Nanobody mutants against a Bordetella acyl carrier protein

Target, the acyl carrier protein: MATLPDTPVLREKLAAIIARTCRCEPAPLLDNHAFASVIEQFDSLAILEILLEIETEFGLSTDEMLPAEHHVGAQEFTSVFPRNLDDLAAYMRQVHARRPANTTQVSP

Starting binder, a nanobody: QLQLVESGGGLVQAGGSLRLSCTASGSVHLMGWFRQGPGKEREFVAVIEVVGGITIYVDSVKGRFTISRDNAKNTLYLQMNSLKSEDTAVYYCAAIVDPNSLLFYWGKGTRVTVSS

Co-folded model of the target and the binder:
């Protein structure tokens, strides 16, 4: 549950989640079309519903997935939710990694 | 800038109930609650869409917590029943103003302690 599948499987699971949650067809999502072009009402409520299903399926907390000032992925422009399936999958990998690259820990 | 003021936190025994309130200073699209327990990351609890009244809960609180809103008072409520020690947390009111954004505005939080 806490381990993310490899990207092809992850994409299929995400497409199924989003298609079910947002009542849209999975094929355009798998073709990497923008969520806003596939989902009729792609607003913050829809996104929260998707994030909750992701938390249920993969164990990534909704708070970790939200764009916050102290979370990974913040840029000079505050990012909105990933625009398509590939960007979402990549973002989930960043969140799942959880390690801030604390590479200074050298043997005891 | 939007301000969110929580109240209603306190100390309660396991099995008990509390009602949290949050008043918003302006118009909002979504209002909800997150919580952060001791030594834990902040987690989503519940949200309500202001216009449509649609509610979403995290599974761990379904059946125990009820989110509601008084539109005339611009006030959000969280009725928490059957409280457990794992519900101990600082509860943060959160709101989204722009329906096309995931930028939450946050309250200062209200502390809930559930003792055994």
């Amino acid at each position: 549950m806490a381990t993310l599948p490899d990207t092809p499987v992850l994409r299929e699971k995400l497409a199924a989640i989003i298609a079910r949650t947002c009542r849209c067809e999975p094929a355009p999502l798998l073709d990497n079309h923008a969520f806003a072009s596939v989902i009729e009402q792609f607003d913050s409520l829809a996104i929260l519903e998707i994030l909750l299903e992701i938390e249920t399926e993969f164990g990534l907390s909704t708070d970790e997935m939200l764009p916050a000032e102290h979370h990974v992925g913040a840029q000079e422009f505050t990012s909105v939710f990933p625009r398509n399936l590939d960007d979402l999958a990549a973002y989930m990998r960043q969140v799942h990694a959880r390690r801030p690259a604390n590479t200074t820990q050298v043997s005891p | 800038q939007l301000q969110l003021v929580e109240s209603g936190g306190g100390l309660v025994q396991a099995g008990g109930s509390l009602r949290l309130s949050c008043t918003a200073s302006g118009s909002v699209h979504l209002m909800g609650w997150f919580r952060q327990g001791p030594g834990k990351e902040r987690e989503f609890v519940a949200v309500i869409e202001v216009v449509g009244g649609i509610t979403i809960y995290v599974d761990s609180v379904k059946g125990r917590f009820t989110i509601s809103r008084d539109n005339a008072k611009n006030t959000l409520y969280l009725q928490m029943n059957s409280l457990k020690s794992e519900d101990t947390a600082v509860y943060y009111c959160a709101a989204i103003v722009d329906p096309n954004s995931l930028l939450f505005y946050w309250g200062k939080g209200t502390r809930v302690t559930v003792s055994s």

The site is largely helical. Target S44, L45, I47, L48 and L52 form a mostly nonpolar face beside acidic D43, while D63, L66, P67 and F81 extend the surface. Numbering is sequential along each chain and follows no antibody scheme. Nothing here is measured in a laboratory: both structures and outcomes are computed predictions. Each mutant is built on and compared with the reference, the best design so far.

1. Problem: Binder L30 rests against target S44 and L45. Is L30→Y worth making? Solution: Probably not; binding is predicted to fall. The mutant has no reliable pose, but a bulky ring may fit this spot less well than leucine.

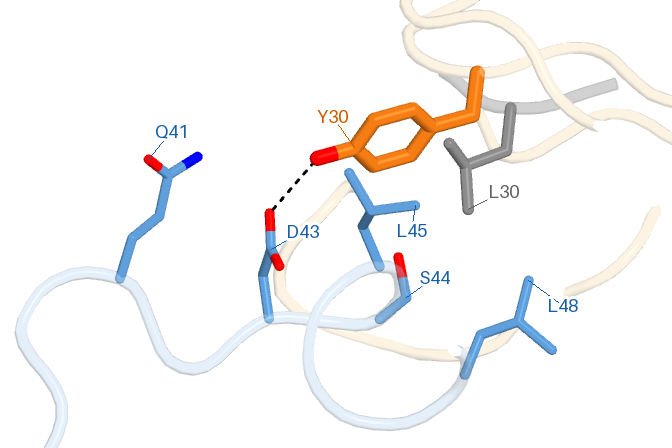
L30→Y near target S44, L45 and L48, with the old side chain gray, the new one orange and target residues blue. Only one of the repeated predictions is pictured each time, with dashes for its possible hydrogen bonds; the text goes by what most predictions agree on, which may be fewer bonds.

2. Problem: Binder I96 lies against target S44. Does I96→Q retain, exceed or fall short of the reference's binding? Solution: It is predicted to fall short. Its placement is uncertain; perhaps burying a polar amide costs more than it returns.

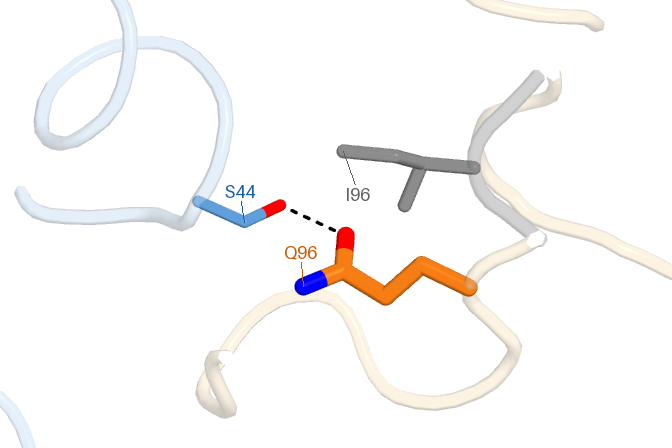
I96→Q beside target S44.

3. Problem: Binder I56 touches target L45, E49 and L52, and the backbone of binder P99 hydrogen-bonds to target S44. What does I56→H + P99→V do to the strength of the complex? Solution: It weakens the modelled complex greatly, leaving no trustworthy pose. Losing proline's rigidity or isoleucine's nonpolar surface could matter, but the two cannot be separated.

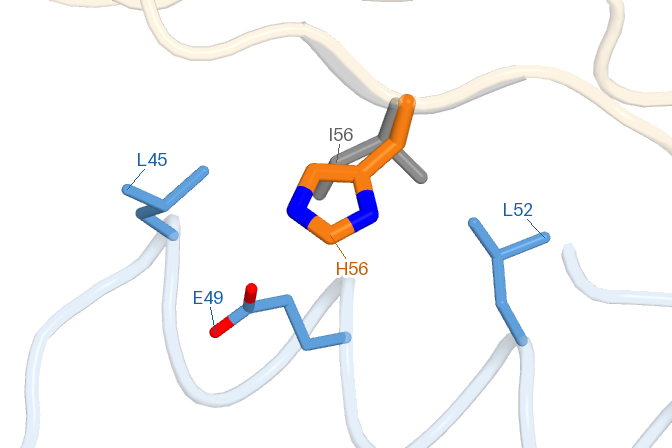
I56→H laid onto the reference pose, with target L45, E49 and L52.

4. Problem: Binder L30 meets target S44 and L45, while binder F104 meets target L66. Does L30→T + F104→I raise, lower or preserve binding? Solution: It lowers predicted binding sharply. The new contacts are unresolved. Both side chains shrink, so either might leave a gap.

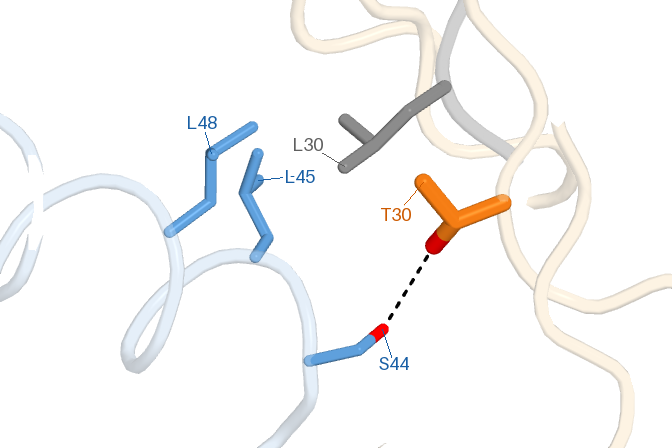
L30→T with target S44, L45 and L48.

5. Problem: L30→K, replacing the binder leucine against target S44 and L45, would impair recognition. True? Solution: True, and severely so in the prediction. No dependable pose emerges, though a charge probably suits the neighborhood of target L45 poorly.

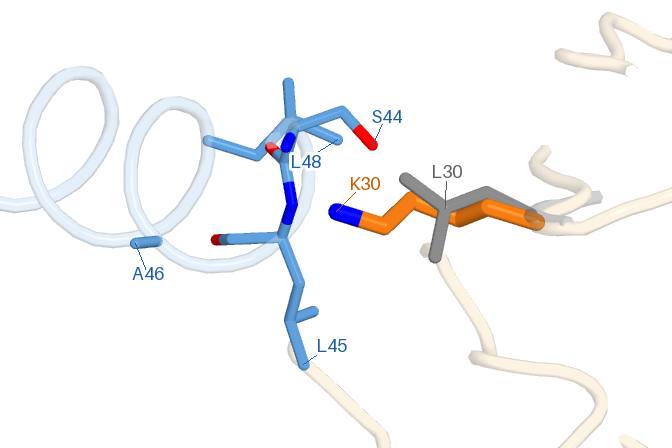
L30→K laid onto the reference pose, near target S44, L45 and L48.

6. Problem: Binder H29 hydrogen-bonds to target S44. Would you call H29→F a gain or a loss for binding? Solution: Seemingly a gain, as computed, and F29 enters the reference. The ring gives up the hydrogen bond and lies against target D43 and L45, suggesting that packing is worth more here.

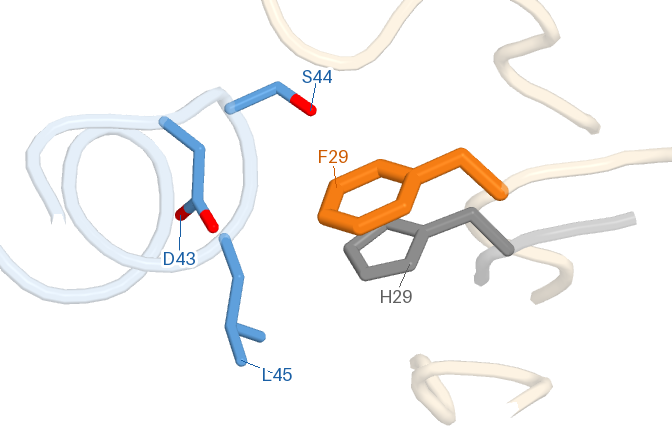
H29→F with target D43, S44 and L45.

7. Problem: Binder L103 only grazes target A74, E76 and S79. Is L103→Y worthwhile? Solution: Not for binding; no change is expected, and L103 stays. Tyrosine just brushes target A74 and F77, with some contacts traded elsewhere. The position appears peripheral.

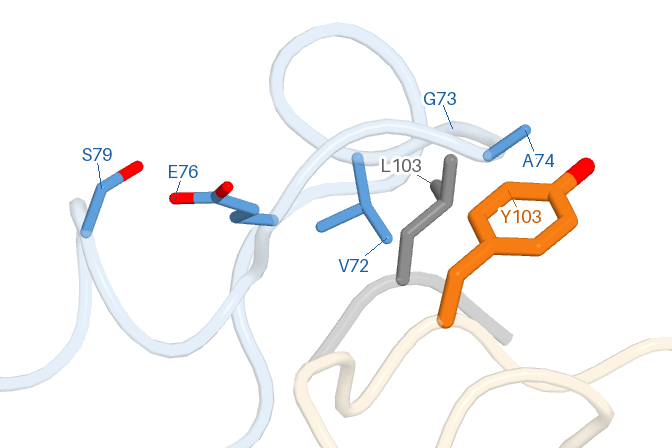
L103→Y near target A74, E76 and S79.

8. Problem: L30→G removes the binder side chain that meets target S44 and L45. Does this mutant match, exceed or fall short of the reference? Solution: Its predicted binding falls far short. The pose is uncertain, but glycine presumably sacrifices packing and loosens the loop. Taken together, the mutants at this position suggest a need for leucine's size and nonpolar character.

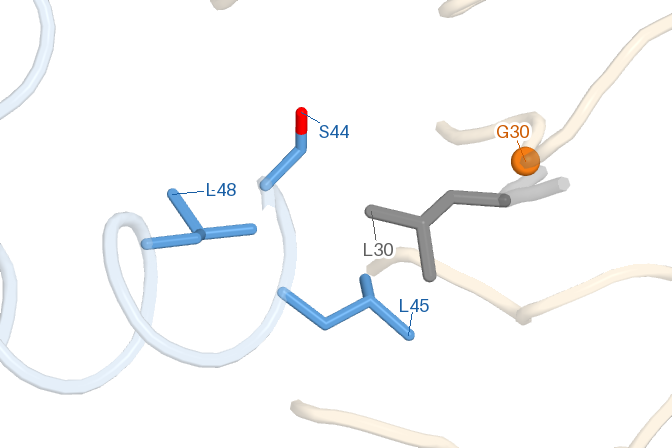
L30→G with target S44, L45 and L48.

9. Problem: Binder E49 touches target L45 and sits near the like charge of target D43. What does E49→Y do to the complex? Solution: It is predicted to weaken it greatly. Removing a repulsion might seem helpful, and without a reliable pose the contacts cannot explain the loss. The ring may simply be too large.

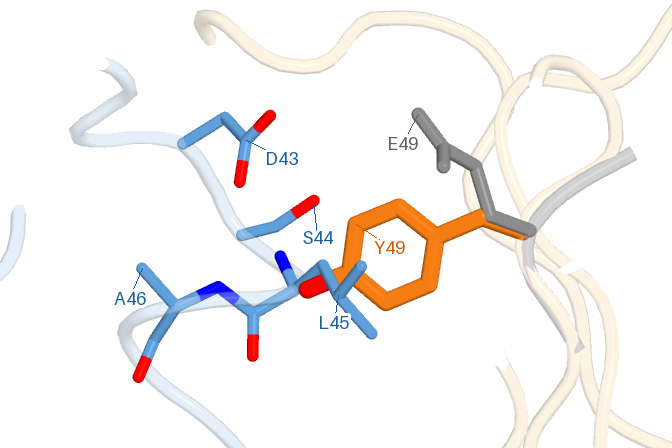
Binder E49→Y laid onto the reference pose, near target D43, S44 and L45.

10. Problem: Binder I56 contacts target L45, E49 and L52, while binder S101 skims target S44 and S79. Does I56→Y + S101→T raise, lower or preserve binding? Solution: It lowers computed binding steeply. The mutant cannot be placed with confidence, and this pair alone does not tell us which mutation is responsible.

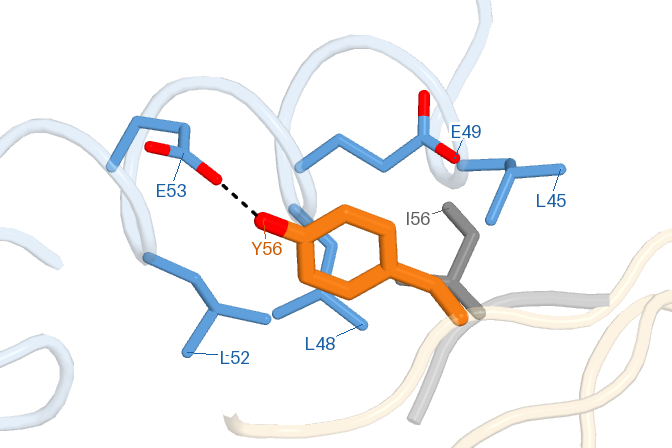
I56→Y with target L45, E49 and L52.

11. Problem: Binder L102 sits among target S44, I47, L66, P67 and F81. L102→W would impair recognition. True? Solution: Not true; recognition is predicted to improve, and W102 joins the reference. Tryptophan keeps those partners except S44, adds target L51, M65, S79, V80, P82 and Y91, and hydrogen-bonds to the backbone of target T78. It seems to fill a largely nonpolar pocket that leucine only partly occupies.

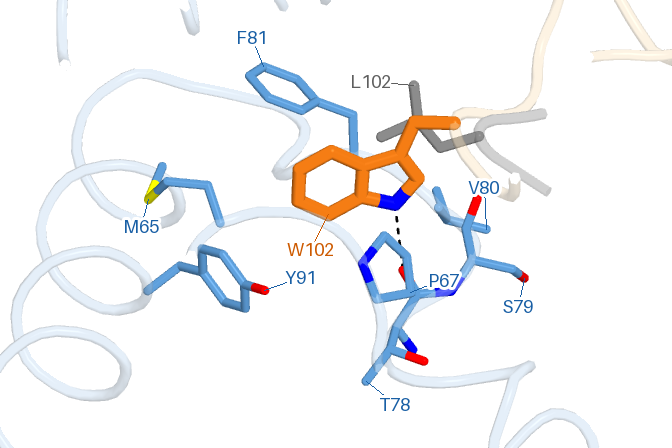
L102→W among target M65, P67, T78, F81 and Y91.

12. Problem: Binder G52 has no lasting target contact, and the backbone of binder D98 hydrogen-bonds to target S44. In your view, is G52→R + D98→A a gain or a loss? Solution: Seemingly a gain in predicted binding, and both mutations are carried forward. Binder R52 forms a salt bridge with target D43 and a hydrogen bond with target Q41, while binder A98 scarcely reaches target S44. Binder W102 gains target S44 but loses M65 and Y91. Both mutations make the binder less negative, which may suit this acidic site, but neither is tested alone.

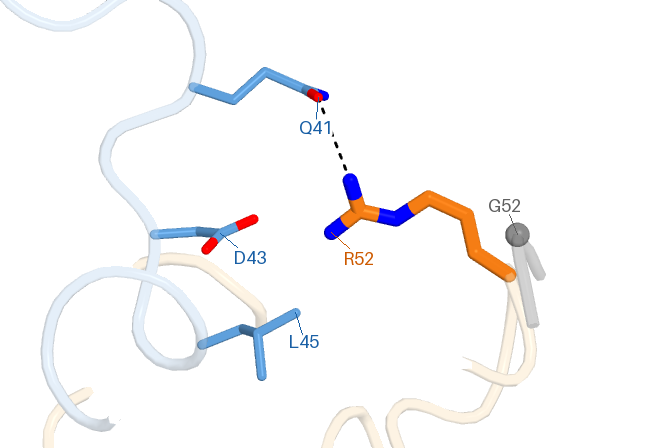
G52→R with target Q41, D43 and L45.

13. Problem: Binder W102 now nestles against target S44, I47, L51, L66, P67 and F81. Is W102→F worth making? Solution: Probably not; binding is expected to drop. Phenylalanine keeps most partners and makes a backbone hydrogen bond with target S79, but loses S44. The smaller ring probably fills the pocket less fully.

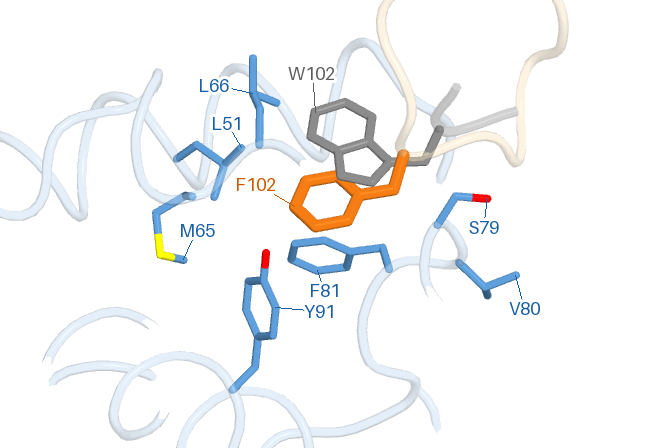
W102→F among target L51, L66, S79 and F81.

14. Problem: Binder I56 now touches target L45 and E49. Does I56→Y retain, exceed or fall short of the reference's binding? Solution: It retains it in the prediction, and I56 stays. Tyrosine trades target L45 for L52, apparently an even exchange. This casts suspicion on S101→T in mutant 10, although the reference has changed since then.

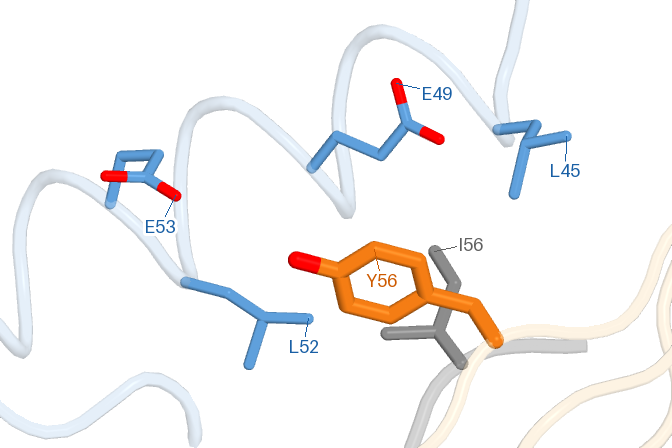
I56→Y beside target L45, E49, L52 and E53.

15. Problem: W102→I replaces the binder ring lying against target S44, I47, L51, L66, P67 and F81. What does it do to the strength of the complex? Solution: It weakens it, as modelled. Isoleucine holds only target I47, P67 and F81, and is probably too short to span the pocket.

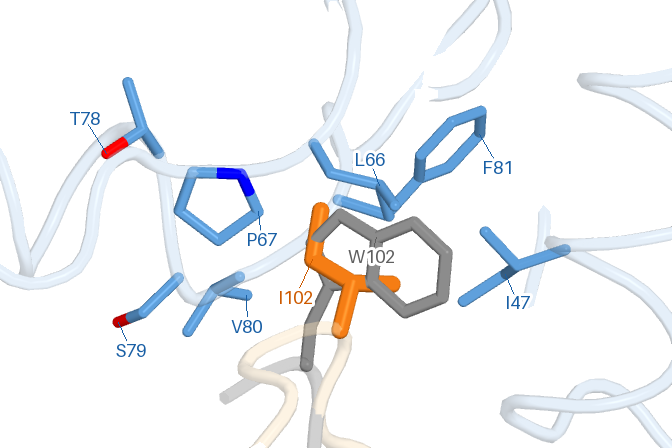
W102→I near target I47, L66, P67 and F81.

16. Problem: With binder W102 still in that pocket around target I47, L66 and F81, does W102→Y raise, lower or preserve binding? Solution: It is predicted to preserve it, and W102 stays. Tyrosine loses target S44 and L51, but meets S79 and V80 and hydrogen-bonds to target Y91. Its hydroxyl may supply what phenylalanine lacks.

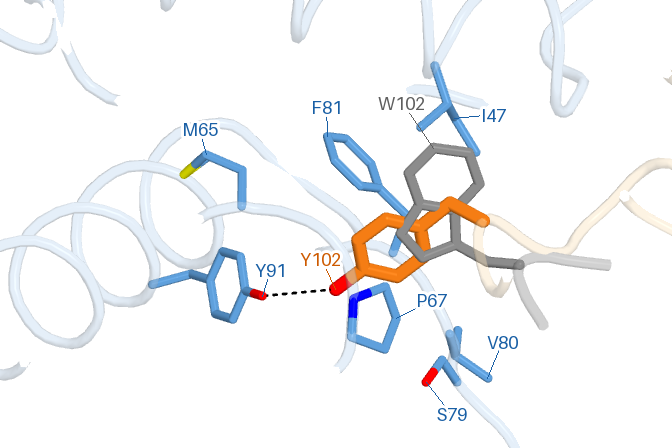
W102→Y among target I47, S79, V80, F81 and Y91.

The best design of the series is mutant 12, carrying H29→F + G52→R + D98→A + L102→W. Its predicted binding is far better than that of the start, and its interface is modelled with moderate confidence.

Its sequence: QLQLVESGGGLVQAGGSLRLSCTASGSVFLMGWFRQGPGKEREFVAVIEVVRGITIYVDSVKGRFTISRDNAKNTLYLQMNSLKSEDTAVYYCAAIVAPNSWLFYWGKGTRVTVSS

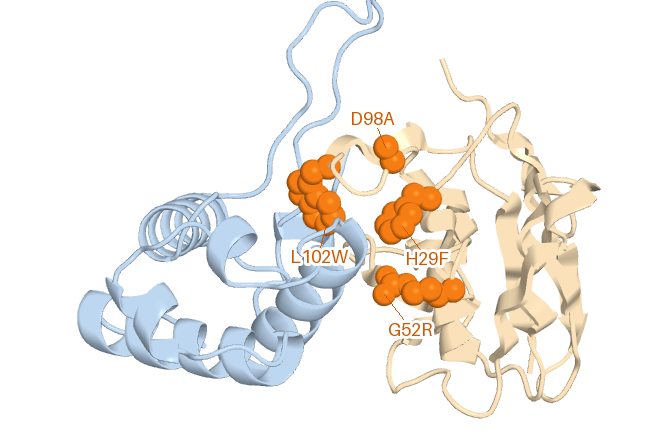
The final complex, with the target pale blue, the binder pale orange and side chains that differ from the start as orange spheres.

What, then, does this target want? The predictions favor a large aromatic side chain able to hydrogen-bond at binder position 102, tryptophan or tyrosine, in the pocket around target I47, L66, P67 and F81. Against target D43, S44 and L45, they favor phenylalanine at binder position 29 and leucine at 30. They also favor binder R52, reaching target Q41 and D43, together with a small neutral residue at 98.

Other modelled contacts are never tested singly: binder P99 hydrogen-bonds to target S44, binder R42 pairs with target D63, binder F44 covers target L48 and L52, and binder F104 covers target L66 and P67. Binder positions 56 and 103 accept tyrosine without benefit. The predictions argue against tyrosine, lysine or glycine at binder position 30, glutamine at 96, tyrosine at 49, and leucine, isoleucine or phenylalanine at 102.